A binder for this site on the cyclic-phosphate processing receiver domain-containing protein from Bacillales faces a problem of mixed chemistry. Nonpolar side chains on a target helix lie among acidic, basic and amide groups, and any polar group that loses its water on binding needs a suitable partner in return. All structures and binding outcomes described here are computed, and none has been measured.

Target sequence: MIHLYLDDYRRCPKGFKLARNADECLMALQLEEVDILSLDYDLGPSGVTGRDVVTQMINQGLFPREVYLHTSSMCGKKEMYELLYQHKPEYMILHNGPMPAKVAERIAEEYEGV

Starting minibinder sequence: NLEASLPPPGQRIVRRLRRGASRVGRALFEAWLKAREAGASDAEMKAIMNKLVAIVRRMKRGIRRTARALR

Modelled complex:
Amino acid sequence: MIHLYLDDYRRCPKGFKLARNADECLMALQLEEVDILSLDYDLGPSGVTGRDVVTQMINQGLFPREVYLHTSSMCGKKEMYELLYQHKPEYMILHNGPMPAKVAERIAEEYEGV
Amino acid sequence: NLEASLPPPGQRIVRRLRRGASRVGRALFEAWLKAREAGASDAEMKAIMNKLVAIVRRMKRGIRRTARALR
Repeated sequence: MIHLYLDDYRRCPKGFKLARNADECLMALQLEEVDILSLDYDLGPSGVTGRDVVTQMINQGLFPREVYLHTSSMCGKKEMYELLYQHKPEYMILHNGPMPAKVAERIAEEYEGV
Repeated sequence: NLEASLPPPGQRIVRRLRRGASRVGRALFEAWLKAREAGASDAEMKAIMNKLVAIVRRMKRGIRRTARALR
């Protein structure tokens, strides 16, 4: 299992694998079992967004155990949250915001302790 | 859930196959990450990505076929 962080510019948290764009994120979701996925909405100038990733997750049935939304886009966050909430499997924990510091710290400690 | 519909021996076989596929997927993902670190072009990275996804999809289809045969 891995933890996955979708972002085109922010520093990837310790213990997370970085997906720099939508294609990398969707590939990782197809190749690996993902525990925590943290999504951004704005993914740079291509026009592809985190909403496009969520759409493909739904269409392909690619759901991690737990999702956070770390975008500063209020509209983008709302779109992603509502789509995931409507289509997610029962087991998936969905948050309407970024990882709390305690969660990020826990994962960083687990990574360093390995 | 196709695995859950099997008797216990069949469930163990399917679970083992899924763990093997997961190990392969992880190894392929790590190899792709190493290519990215080594500076492979965007075109090369995309071509590799498509091949790796196809491999894993083929493995998952094979596991589903096995599970159905074990019913």

Each candidate is made by editing the incumbent, the best binder design so far.

## Candidate 1

W32N + V53Q is predicted to bind far worse than the starting design. In the incumbent, Trp32 on the first helix rests against target Glu24 and Met27, while Val53 on the second meets target Met27 and Gln30. The candidate has no reliable pose. Polar amides probably cover the methionine poorly, though neither edit can be blamed alone.

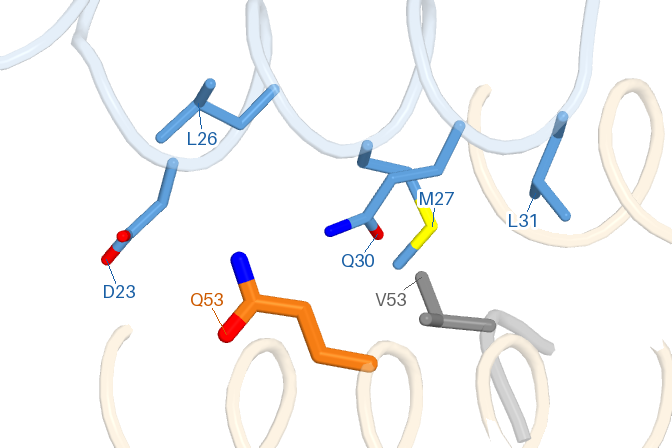
V53Q is shown with the old side chain in gray, the new in orange, and target residues including Met27 and Gln30 in blue. Here and below, any dashes link polar atoms that lie close in one sampled model; the text follows the consensus of the predictions, so the two can differ.

## Candidate 2

S22R + E30R + L33E outperforms the incumbent in silico by a wide margin, and all three edits are carried forward. Binder Ser22 only grazes an acidic target loop, whereas Arg22 forms a salt bridge with that loop's Glu33. The bridge to target Lys17 passes from binder position 30 to the binder's new Glu33, which also lies against the lysine. Better charge pairing plausibly explains the gain, but the edits are not separated.

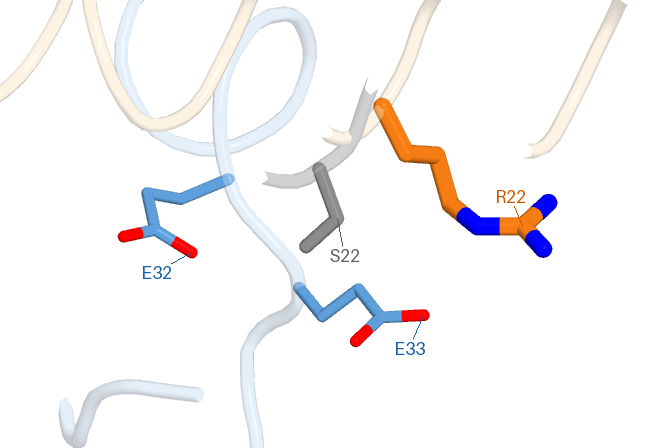
S22R is shown beside target Glu32 and Glu33.

## Candidate 3

With L28M + F29I + R57Q, predicted binding is much worse. Binder Phe29 spans target Ile2, Lys17, Met27, Ala28, Leu31 and Glu32, and the smaller isoleucine keeps only the last two. Binder positions 28 and 57 make marginal contact both before and after, so loss of the ring is the likeliest cause.

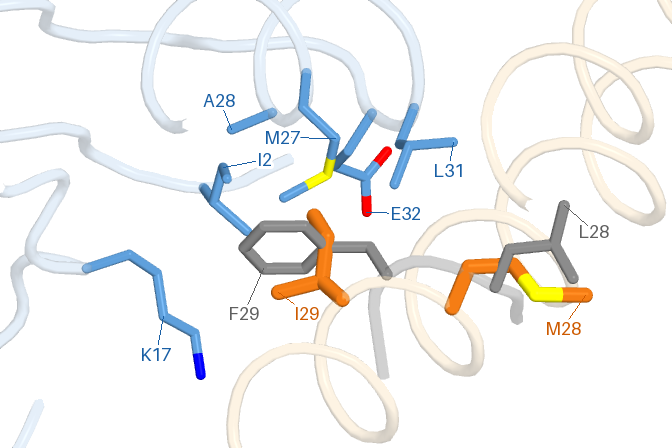
L28M + F29I is shown with target Ile2, Met27, Leu31 and their neighbours.

## Candidate 4

D42L underperforms in silico. Asp42, on the binder's second helix, forms a salt bridge with target Arg20, while leucine finds no lasting contact. The edit appears to surrender a charge pair without gaining any packing.

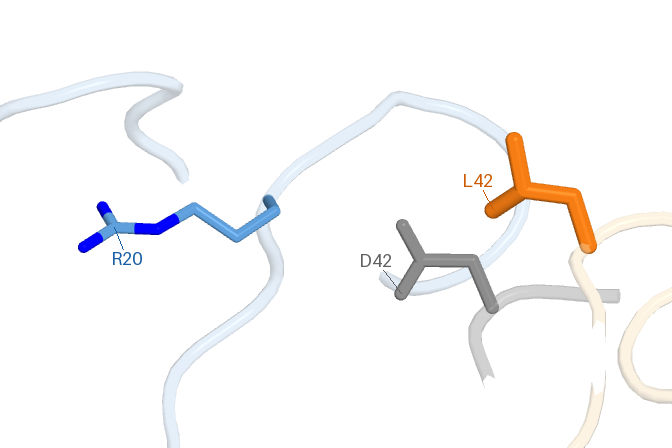
D42L is shown near target Arg20.

## Candidate 5

M45L + R71Q is predicted to bind better and becomes the incumbent. Neither binder position, one in the second helix and one at the chain's end, holds a steady contact before or after. A salt bridge does appear between binder Lys46 and target Asp23, so the benefit may be indirect, and it cannot be assigned to either edit.

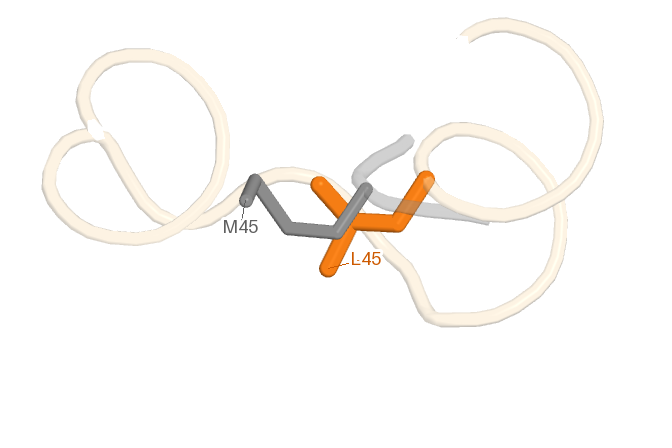
M45L is shown with no target residue close enough to draw.

## Candidate 6

K46R is predicted to bind worse than the incumbent. Binder Arg46 bridges to target Asp23 just as lysine does, so the contacts do not explain the loss.

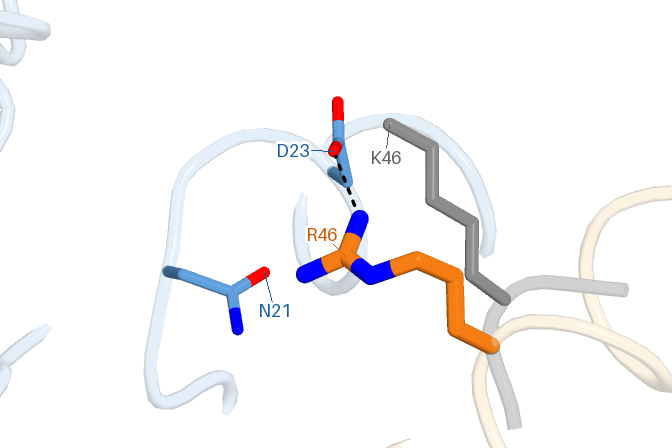
K46R is shown beside target Asn21 and Asp23.

## Candidate 7

G25F + F29H + R57L underperforms severely in silico and yields no dependable pose. The edits add bulk where binder Gly25 skims target Leu31, replace the broadly packed Phe29 with a more polar ring, and remove the group that hydrogen-bonds to target Gln30 and Gln60. Crowding and weaker nonpolar packing may both contribute.

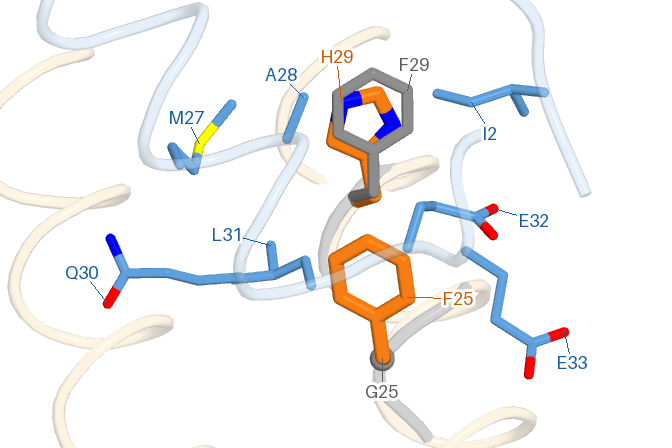
G25F + F29H is laid onto the earlier design's pose, near target Met27, Leu31 and Glu32.

## Candidate 8

For W32E + K60Q, predicted binding is far worse. The pose shifts, and binder residue 32 leaves target Glu24 and Met27 to pair with target Lys17. Binder Gln60 hydrogen-bonds to target Gln30, whose backbone the lysine engages in the incumbent, while binder Arg22 loses its salt bridge. The new charge pair seems a poor exchange for the tryptophan's packing and the original alignment.

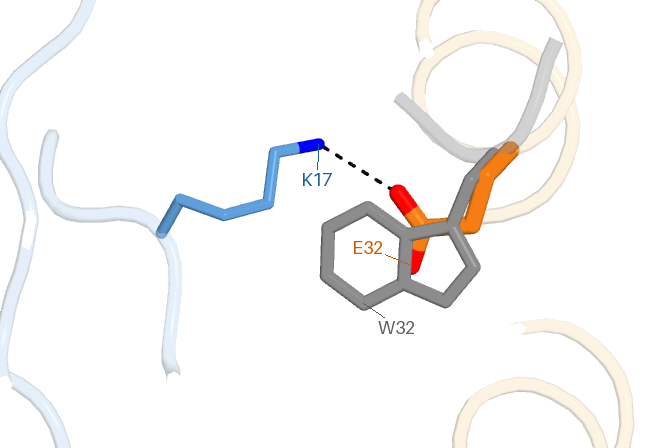
W32E is shown near target Lys17, with the old binder laid onto the new pose.

## Candidate 9

F29T underperforms the incumbent in silico. Threonine touches and hydrogen-bonds to target Glu32 but reaches none of the ring's other partners, and binder Arg36 loses its hydrogen bond to the backbone of target Leu18. This single edit suggests that broad nonpolar coverage is worth more here than a polar bond.

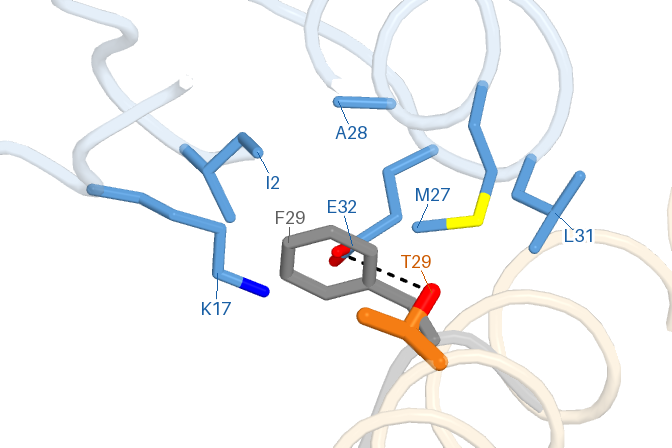
F29T is shown among target residues including Ile2, Met27 and Glu32.

## Candidate 10

L52I + V53F is predicted to bind much worse. Binder Ile52 keeps target Leu31 and adds Met27, while binder Phe53 keeps target Met27 and trades Gln30 for Asp23. On the other helix, binder Arg22 loses target Glu33 and binder Phe29 loses target Ile2. Reshaping one helix's surface may therefore unseat its partner.

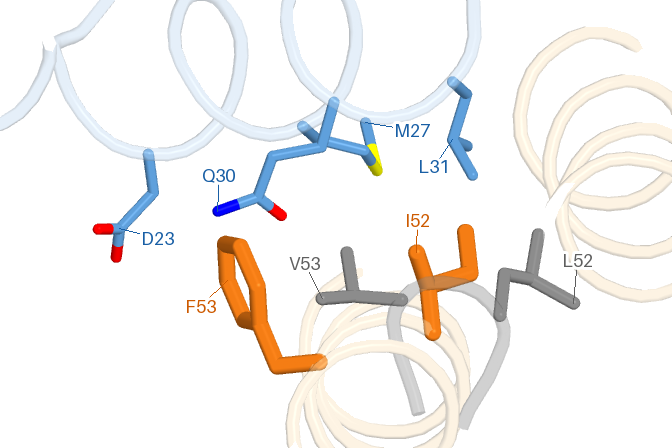
L52I + V53F is shown with target Asp23, Met27, Gln30 and Leu31.

## Candidate 11

R57M leaves predicted binding about the same, and the incumbent stays. Hydrogen bonds to target Gln30 and Gln60 give way to packing against that Gln30, and binder Val53 gains contact with target Leu31. The packing may compensate, or the bonds may be worth little in competition with water.

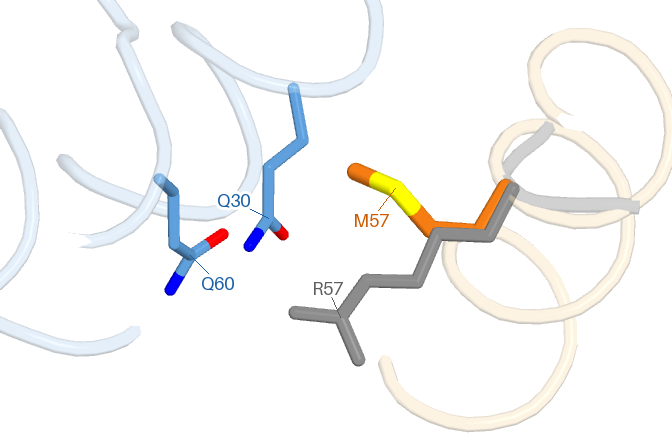
R57M is shown beside target Gln30 and Gln60.

## Candidate 12

R26A outperforms the incumbent in silico and is carried forward. Arg26, on the binder's first helix, lies against target Glu32, whereas alanine only brushes target Leu31 and Glu32. The contacts do not account for the gain, although confining a long, flexible arginine may cost more than it returns.

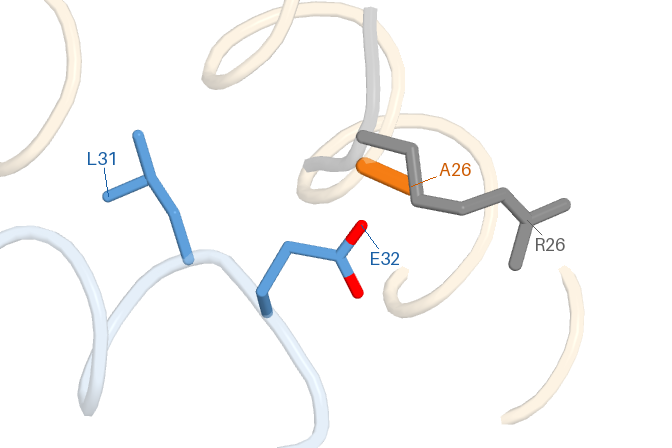
R26A is shown near target Leu31 and Glu32.

## Candidate 13

W32A + E33W + R57Y is predicted to bind far worse, and the candidate cannot be placed with confidence. The edits remove the binder's indole from target Glu24 and Met27, its carboxylate from target Lys17, and its arginine from the target glutamines. A tryptophan one position along apparently cannot make up for these losses.

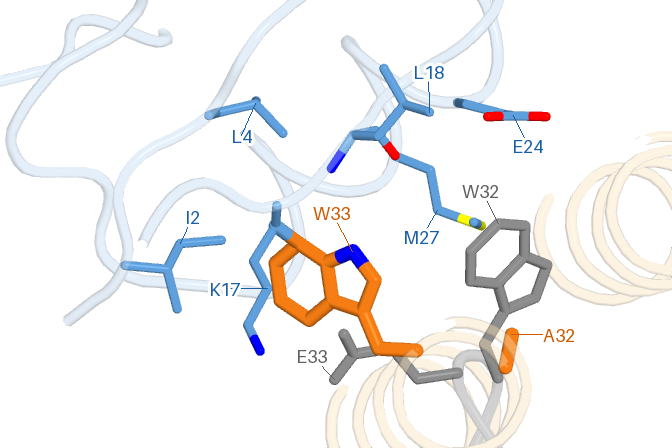
W32A + E33W is shown with target residues including Lys17, Glu24 and Met27.

## Candidate 14

D42E performs about level with the incumbent in silico and is not retained. Binder Glu42 preserves the bridge to target Arg20 but brings its charge near target Glu24. Set beside D42L, this suggests that the charge matters more than the chain length.

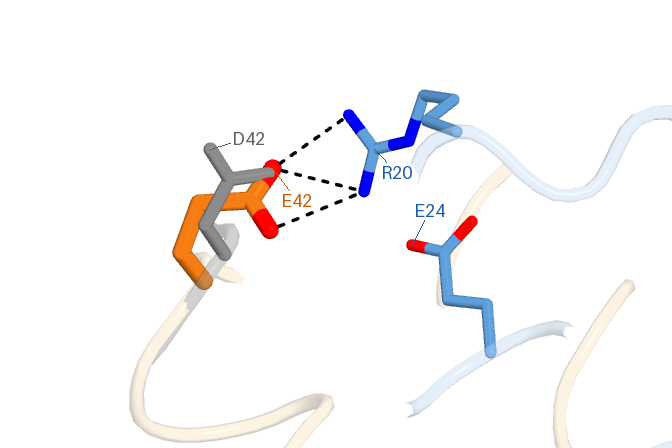
D42E is shown with target Arg20 and Glu24.

## Candidate 15

R36P + L52R underperforms heavily in silico. Binder Arg36 hydrogen-bonds to the backbone of target Leu18 and bridges to target Glu24; proline does neither and may distort the helix. Binder Arg52 scarcely reaches target Leu31, which leucine covers, and binder Phe29 loses target Met27. Either edit could be costly.

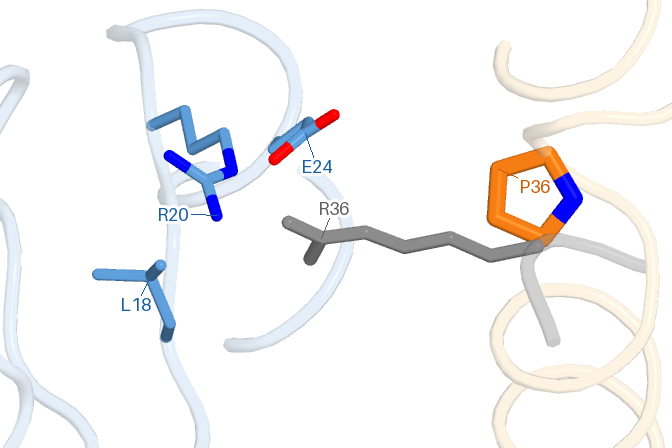
R36P is shown near target Leu18, Arg20 and Glu24.

## Candidate 16

With L52I + R57Q, the design is predicted to bind worse. Binder Ile52 still meets target Leu31, and binder Gln57 bonds to target Gln30 but not Gln60. Binder Val53 also loses target Gln30, perhaps because isoleucine, which branches nearer the backbone, disturbs its neighbour's fit.

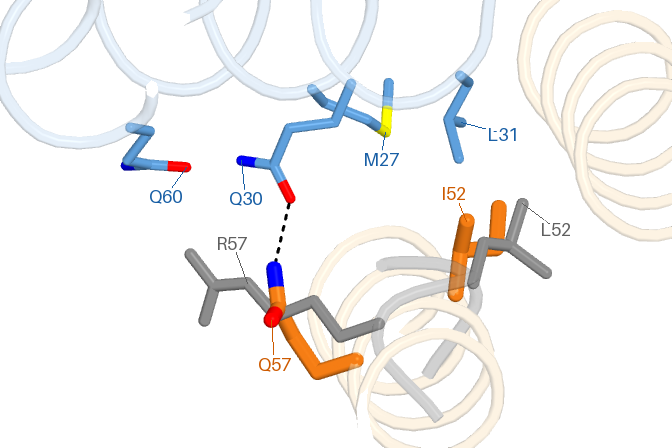
L52I + R57Q is shown with target Met27, Gln30, Leu31 and Gln60.

## Candidate 17

R57Q alone is predicted to bind about as well as the incumbent, which stands. Glutamine makes only glancing contact with target Gln30 and Gln60, so the arginine's hydrogen bonds appear dispensable. The previous candidate's loss thus points to L52I, alone or in combination.

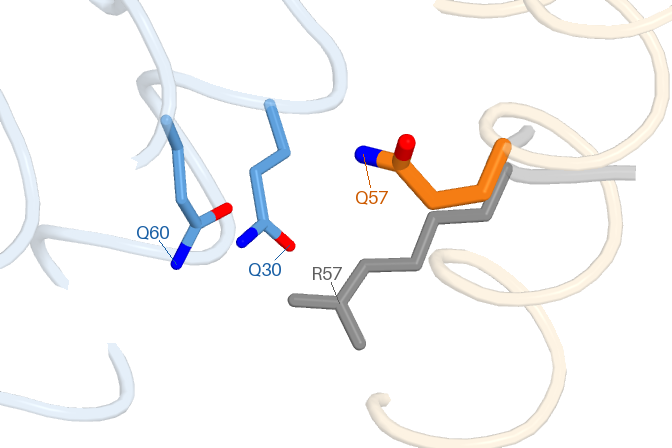
R57Q is shown beside target Gln30 and Gln60.

## Candidate 18

F29I + R36E greatly underperforms in silico, with no trustworthy pose. The binder gives up its most widely packed ring, and an acid replaces the arginine that engages target Leu18 and Glu24. Lost packing and repulsion from that glutamate are both plausible causes.

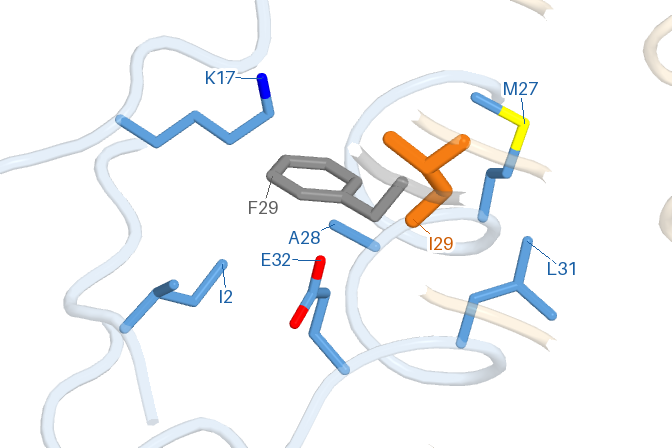
F29I is shown among target residues including Ile2, Met27 and Leu31.

## What the predictions favor

The best design overall is candidate 12, which carries S22R + R26A + E30R + L33E + M45L + R71Q and is predicted to bind far better than the start.

Final sequence: NLEASLPPPGQRIVRRLRRGARRVGAALFRAWEKAREAGASDAELKAIMNKLVAIVRRMKRGIRRTARALQ

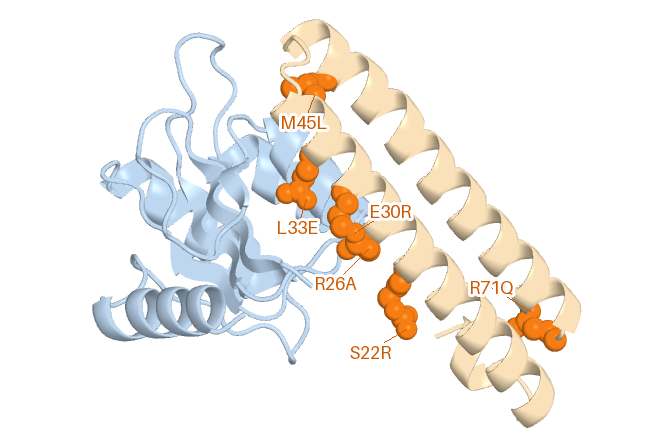
The final complex has the target in pale blue and the binder in pale orange, with side chains that differ from the start as orange spheres.

The predictions favor a nonpolar core over target Met27 and Leu31, built from the binder's aromatic Phe29 and Trp32 and its Met49, Leu52, Val53 and Val56. The evidence is most direct for Phe29. Positions 32, 52 and 53 change only in combinations, and 49 and 56 are supported by contacts alone.

Around this core they favor complementary charges: binder Arg22, Glu33, Arg36, Asp42 and Lys46 pair with target Glu33, Lys17, Glu24, Arg20 and Asp23, respectively. On the binder, position 42 accepts either acid, 46 prefers lysine to arginine, 26 prefers alanine to arginine, and 57 tolerates methionine or glutamine. The predictions disfavor shrinking the aromatic residues, placing polar groups in the core, adding bulk or new branching at positions 52 and 53, and removing the charged partners of target Arg20 and Glu24.